The binder covers a surface of the DUF3892 domain-containing protein from Alcaligenes where strands and neighboring loops present methionine, aromatic and aliphatic side chains alongside several charged groups. It is a 93-residue minibinder that meets this surface mainly through its first two helices. All structures described here are computed models of the complex, and the binding outcomes are predictions drawn from them, not measurements.

Target sequence: MAVSHHMPNDEGPNKNFMRWQMIEVAYVTKDMRRDPYERITHLGGAGWQRSQPDVVQQIEQGQEDYYILLDGIPAKLIVALSRFGAKYLKTELEVEEPHILLSLPSQAG

Starting binder sequence: VPGETRRERIRRRFEQSMLPKLTTRARNAERAAADPSMTDGNLRLMLENADQHLRLLRGMRTPAAKRLYRRVLRIRARVRRVLAEQRARRAAQ

Backbone model:
């Protein structure tokens, strides 16, 4: 039962604060054989790891917001569409290739 | 914005996109903190969310963001009081 990012439906609108979460991304795992748009395989942080497609889906469905810290300054993640039609993640600051996200530490694996 | 550094642009863009969401969440948290049906688990989650929101707001520079920061501090203080009152009632049982 995956309830960590989907609150139980027993609480009404006055609990919207609890249903919305901002998730800090501290690292990304990478497959260096892939082109930059699909190179990130997973994103992760304290107590969580999730595939890039799952993060894309959560952002698009409005379920979660994700951000990174750049020297203590938050930058929001957004879903972009590559010129080849692939959905991928970048910050609001990159024009196209997600070089800021790709610069995050890798978790060994 | 002319003369803006890269770091200043990052801060400004994040504030523009997230300050309205954080403001709405603060309003909703104020209502929830007044709701007598809130469980200990709900209140602890509200504290975690408040702490996260304070970290995000700390980097924002506008007067509106500073006002919201103080508002979230007050919400956190209220939620802490409510949680402490619930704990005291259980200890007296």
């Amino acid at each position: 039962m995956a309830v960590s990012h989907h609150m139980p439906n027993d609480e009404g609108p006055n609990k919207n604060f609890m249903r919305w979460q901002m998730i800090e991304v501290a690292y990304v795992t990478k497959d260096m054989r892939r082109d930059p748009y699909e190179r990130i395989t997973h994103l992760g942080g304290a107590g969580w790891q999730r595939s890039q497609p799952d993060v894309v889906q959560q952002i698009e469905q409005g379920q979660e917001d994700y951000y990174i810290l750049l020297d203590g300054i938050p930058a929001k993640l957004i879903v972009a569409l590559s010129r080849f039609g692939a959905k991928y993640l970048k910050t609001e600051l990159e024009v196209e290739e997600p070089h800021i996200l790709l610069s995050l530490p890798s978790q060994a694996g | 914005v002319p003369g803006e550094t890269r770091r200043e642009r990052i801060r400004r863009r994040f504030e523009q996109s997230m300050l309205p969401k954080l403001t709405t969440r603060a309003r909703n948290a104020e209502r929830a903190a007044a709701d007598p049906s809130m469980t200990d688990g709900n209140l602890r989650l509200m504290l975690e969310n408040a702490d996260q929101h304070l970290r995000l707001l700390r980097g924002m520079r506008t007067p509106a963001a500073k006002r919201l920061y103080r508002r979230v501090l007050r919400i956190r203080a209220r939620v802490r009081r409510v949680l402490a009152e619930q704990r005291a009632r259980r200890a007296a049982q």

Each round introduces mutations into the template, meaning the best design so far, and compares the variant with it. Mutations always refer to the binder, and residues of the target are identified as such.

Round 1 introduces L56F, which seems to help predicted binding greatly. In helix 2, the original leucine rests against target M22, Y67 and P74, and phenylalanine touches the same residues. Since the partners do not change, the likely gain is in fit: a larger, flat ring can cover more of a hydrophobic patch formed by methionine, tyrosine and proline. The L56F variant becomes the template.

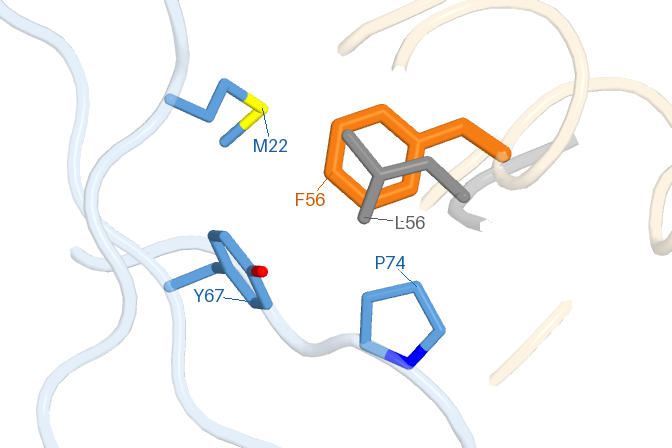
L56F beside target M22, Y67 and P74, with the old side chain in gray, the new one in orange and target residues in blue. Only one of the repeated predictions is pictured each time, with dashes for its possible hydrogen bonds; a bond that most other predictions lack is treated as absent in the text.

The R7A variant of round 2 is predicted to bind about as strongly as the template. Binder R7, in helix 1, lies against target I73, which the short alanine hardly reaches. Losing most of this contact without a clear penalty suggests that the long side chain contributes little here. The template keeps R7.

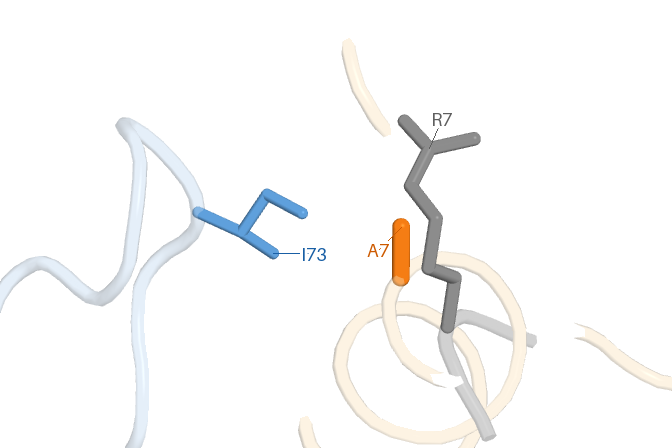
R7A beside target I73.

In the model for round 3, F14W appears to leave the binder much worse at binding the target. Binder F14 extends from helix 1 onto target M22 and the strand residues P74, A75 and K76. With tryptophan, the complex has no reliably predicted arrangement, so its contacts cannot be described. One plausible reading is that the larger indole does not fit a site that accommodates a phenyl ring. F14 is retained.

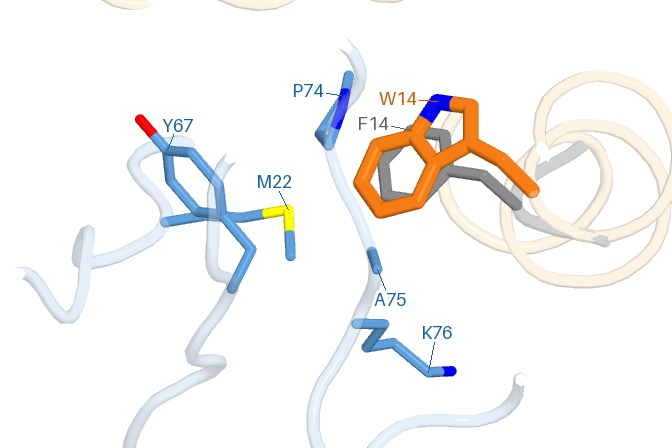
F14W with target M22, Y67, P74, A75 and K76.

Round 4 combines R11M/D35A, a pair that seems to hurt predicted binding severely. At position 11 in helix 1, methionine maintains the contact that arginine makes with target I73. Binder D35, in a loop, only grazes target N14, and alanine there has no consistent partner. These small differences do not explain the loss, and this round cannot divide it between the mutations. Neither is kept.

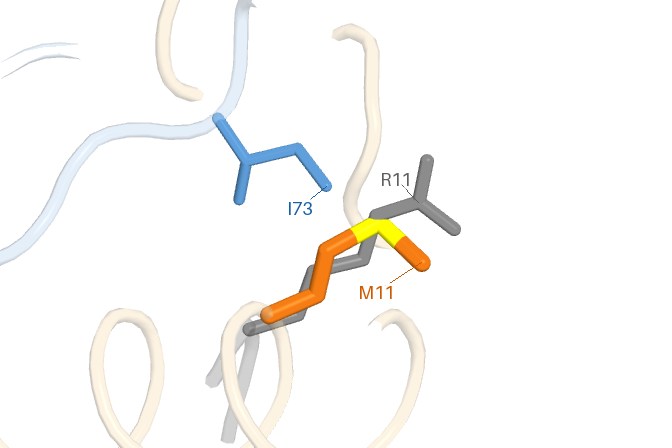
R11M beside target I73.

The R6F/L45F variant of round 5 probably binds about as strongly as the template, according to the model. In helix 1, R6F gives up a salt bridge to target D71 for a glancing contact with target L93. In helix 2, L45F widens a contact with target M18 to include target R19, W20 and Q21. A loss at one site may offset a gain at the other, or both may matter little. The template is unchanged.

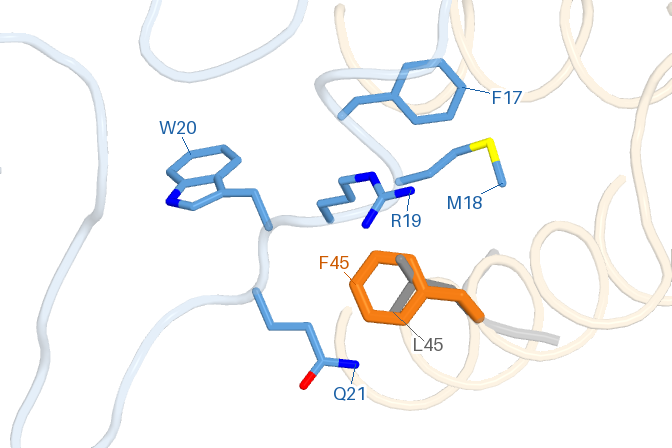
L45F with target F17, M18, R19, W20 and Q21.

As modeled in round 6, R7L/F56L appears to make the binder far poorer at binding. Leucine at position 7 still meets target I73, and leucine at 56 still meets target M22, Y67 and P74. Elsewhere, binder R13 and S17 lose their hydrogen bonds to target E92, while binder M18 gains contact with target D65. Because F56L reverses the large gain of round 1, removal of the ring is the likeliest cause, although R7L may contribute. Both mutations are set aside.

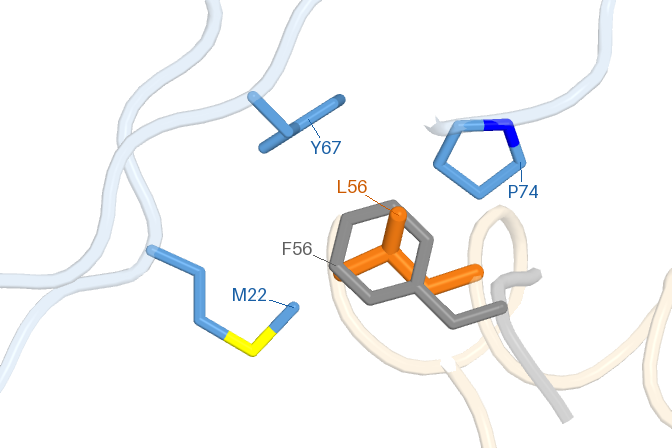
F56L with target M22, Y67 and P74.

Round 7 makes R25M/H53K, which seems to hurt predicted binding. Binder R25 in helix 1 and H53 in helix 2 both lie against target W20, as do their replacements. Methionine cannot keep the arginine's hydrogen bond to the backbone of target N16, whereas lysine adds one to the backbone of target W20. Binder K21 also ceases to sit near the like charge of target K76. These apparent benefits may not repay the lost bond or altered packing around the tryptophan, but the mutations are not tested separately. The template stands.

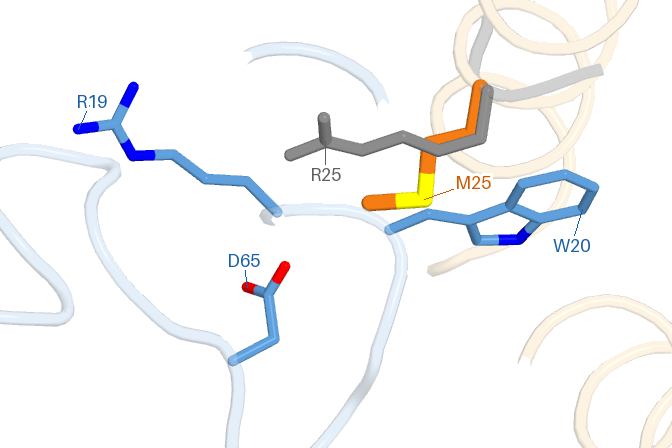
R25M with target R19, W20 and D65, the old binder superposed on the new pose.

The L45V/E48L variant of round 8 is expected to bind about as strongly as the template. Both positions lie in helix 2. Valine preserves the contact with target M18, and the hydrogen bond between position 48 and target Q21 involves backbone and survives the change to leucine. Binder M46 loses touch with target F17. This stretch appears tolerant of side-chain changes, but neither mutation is carried forward.

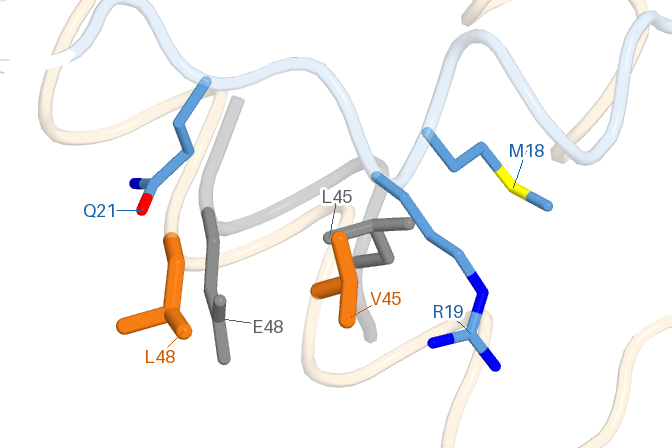
L45V/E48L with target M18, R19 and Q21.

In the round 9 model, R13V appears to leave the binder better at binding the target. The arginine in helix 1 donates a hydrogen bond to the backbone of target E92 and touches target L93. Valine forfeits that bond and nestles against both residues. A compact nonpolar group may suit this loop better than a flexible, charged one, whose hydrogen bond must compete with water. R13V joins L56F in the template.

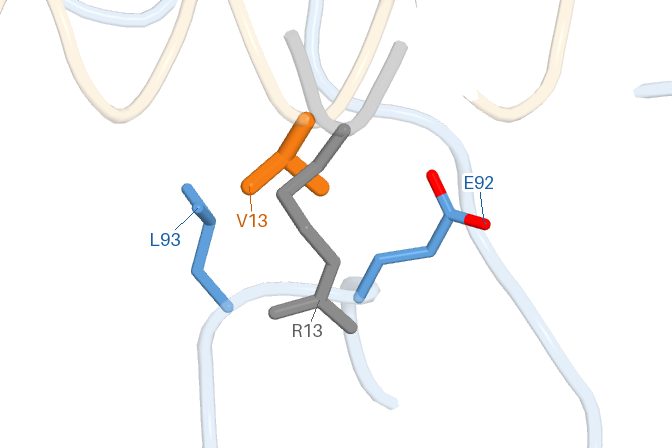
R13V beside target E92 and L93.

Round 10 introduces R7K, which seems not to matter for predicted binding. In the current template, binder R7 touches target I73 and forms a hydrogen bond with the backbone of target D71. Lysine lies against both without that bond. Together with the alanine result, this suggests that position 7 depends little on interactions specific to arginine. R7 stays.

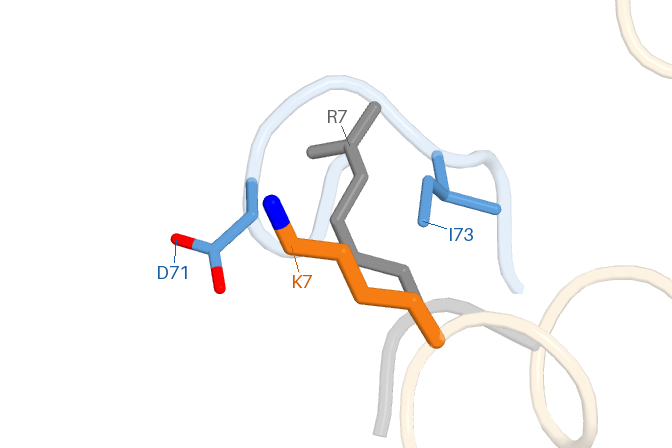
R7K beside target D71 and I73.

The N28M/A32L variant of round 11 is predicted to bind more strongly. In the template, these helix 1 positions only brush the target, N28 at target F17 and A32 at target N14. Methionine at 28 now reaches target W20, and leucine at 32 settles against target M18 and W20. The longer nonpolar side chains probably bury more of this hydrophobic loop, though the gain can be assigned only to the pair. Both enter the template.

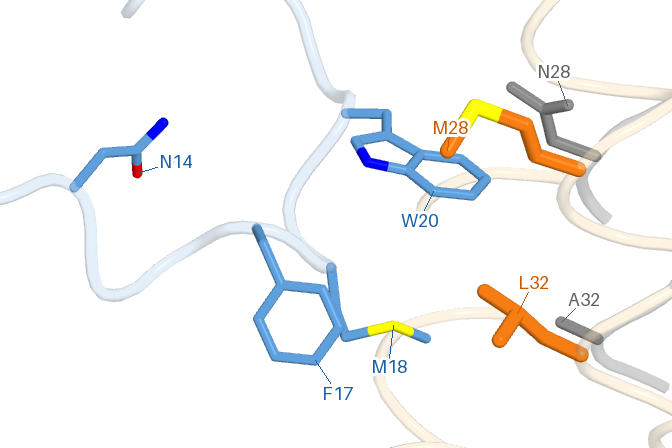
N28M/A32L with target N14, F17, M18 and W20.

As modeled in round 12, V13R/M28E appears to leave the binder worse at binding. Arginine recovers its hydrogen bond to the backbone of target E92 but lacks valine's contact with target L93, and binder R9 loses its bond to the backbone of that leucine. Glutamate at 28 leaves target W20 and finds no stable partner. Both mutations replace nonpolar packing with a charged group, and round 9 suggests that the return of arginine accounts for at least part of the loss. V13 and M28 remain.

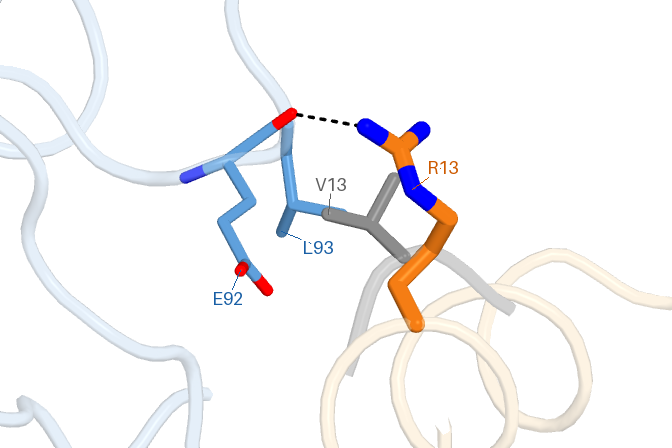
V13R beside target E92 and L93.

Round 13 pairs L45I/F56W, which seems to hurt predicted binding. Isoleucine keeps the contact with target M18, and tryptophan keeps those with target M22, Y67 and P74. Contacts along helix 1 rearrange, however: binder K21 and L22 meet target W20 as binder M28 leaves it, and binder R9 loses its hydrogen bond to target L93. The bulkier ring may change how the helices sit, although its effect is not separated from that of L45I. Neither mutation is adopted.

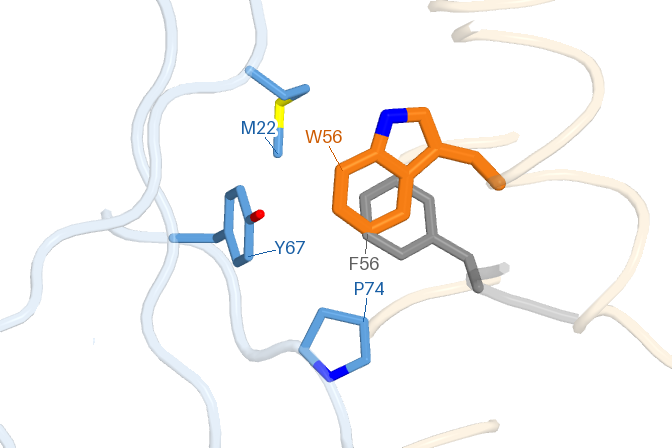
F56W with target M22, Y67 and P74.

The R11M variant of round 14 probably binds less strongly, by the model's estimate. Arginine and methionine both lie against target I73, so the contacts again offer no explanation. The lost positive charge or an effect on the helix itself could be responsible. With the mutation now isolated, it seems likely that R11M also contributes to the loss in round 4. The template keeps R11.

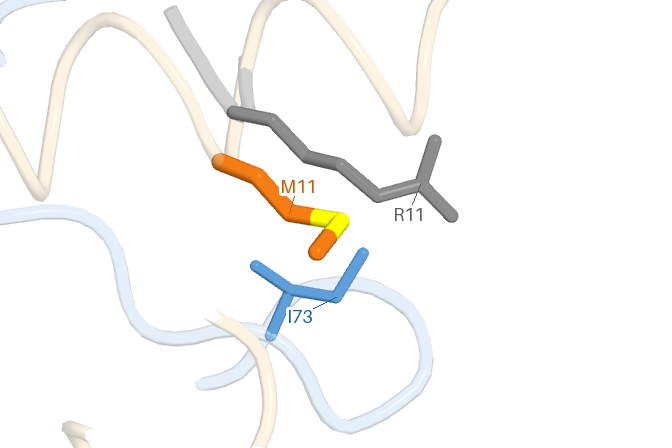
R11M next to target I73.

In the model for round 15, S17Y appears to leave the binder much worse at binding the target. The serine in helix 1 forms a hydrogen bond with target E92, while tyrosine simply leans against that residue. One helical turn away, binder F14 loses target M22 and A75 and meets target I73 instead. The large ring therefore seems both to remove a polar interaction and to unseat a neighboring hydrophobic anchor. S17 is retained.

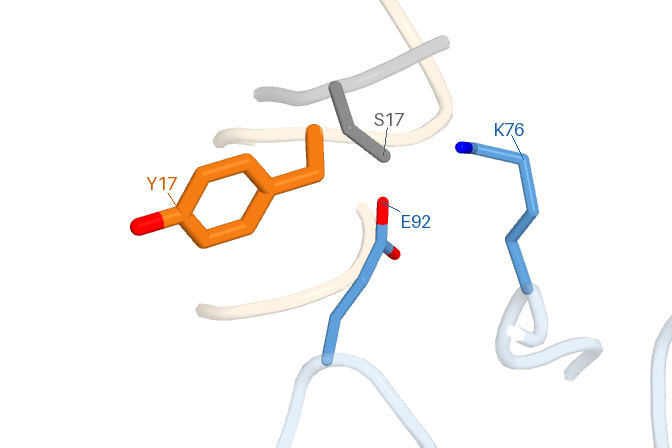
S17Y with target K76 and E92.

Round 16 introduces F56Y, which seems to hurt predicted binding greatly. Of phenylalanine's partners, target M22, Y67 and P74, tyrosine holds only the methionine. The binder shifts on the surface, with its F14 losing target A75 and its M28 losing target W20. Tyrosine differs only by a hydroxyl, so the patch probably lacks either the room or a hydrogen-bonding partner for a polar ring tip. F56 stays.

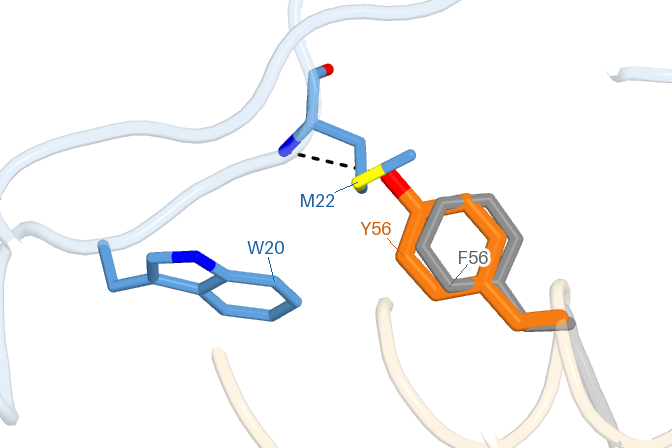
F56Y with target W20 and M22, the old binder superposed on the new pose.

The K21R/F56G variant of round 17 is computed to bind far less strongly. Arginine at 21 in helix 1 preserves lysine's salt bridge to target D65, adds packing there and remains near the positive charge of target K76. Glycine at 56 vacates target M22, Y67 and P74 and only skims target W20, and the binder moves. Given the other results at position 56, the missing ring is the more probable cause, though K21R is not tested alone. Neither is kept.

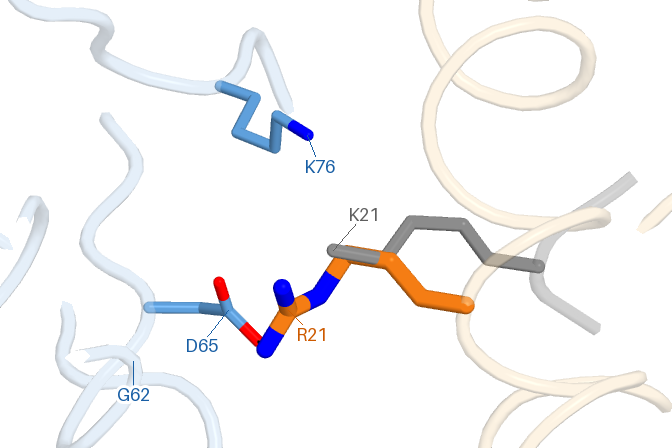
K21R with target G62, D65 and K76.

As modeled in round 18, Q52F appears to make the binder much poorer at binding. The glutamine in helix 2 lies along target Q21 and M22 and forms a hydrogen bond with the backbone of the latter. Phenylalanine keeps both neighbors and adds target Y67 but cannot form that bond, and binder M28 loses target W20. Extra hydrophobic contact apparently does not replace a well-placed amide here. The template keeps Q52.

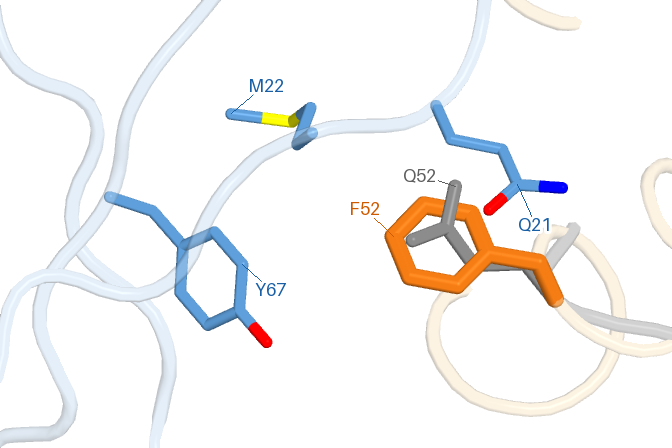
Q52F with target Q21, M22 and Y67, the old binder superposed on the new pose.

The best design overall is the template established in round 11. It carries R13V/N28M/A32L/L56F and is predicted to bind far better than the starting design, with a confidently modeled interface.

Final binder sequence: VPGETRRERIRRVFEQSMLPKLTTRARMAERLAADPSMTDGNLRLMLENADQHLRFLRGMRTPAAKRLYRRVLRIRARVRRVLAEQRARRAAQ

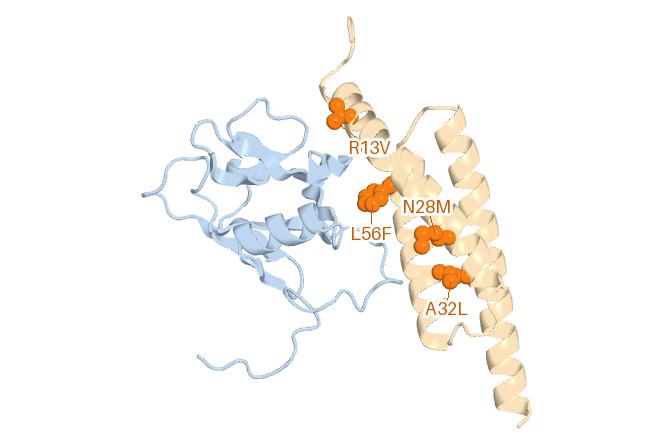
The final complex, with the target in pale blue, the binder in pale orange and side chains that differ from the start as orange spheres.

The predictions favor a binder centered on phenylalanines at 14 and 56, which share target M22 and P74. Size and polarity both appear to matter: tryptophan at 14 and leucine or tyrosine at 56 fare much worse, and paired mutations placing tryptophan or glycine at 56 also lose ground. Around this center, the models prefer nonpolar packing, with a compact valine at 13 against target E92 and L93, and methionine at 28 together with leucine at 32 over the target loop bearing M18 and W20.

The predictions also favor keeping particular polar residues in the binder: a small serine at 17 for target E92, glutamine at 52 for the backbone of target M22, arginine at 11, and the R25 and H53 pair beside target W20. Binder K21 supplies a salt bridge to target D65, though its value is not isolated, while positions 7, 45 and 48 appear more permissive. The changes to avoid are those that enlarge, shrink or add polarity to the central rings, put charge at the nonpolar contacts of 13 and 28, or exchange the hydrogen bonds at 17 and 52 for aromatic bulk.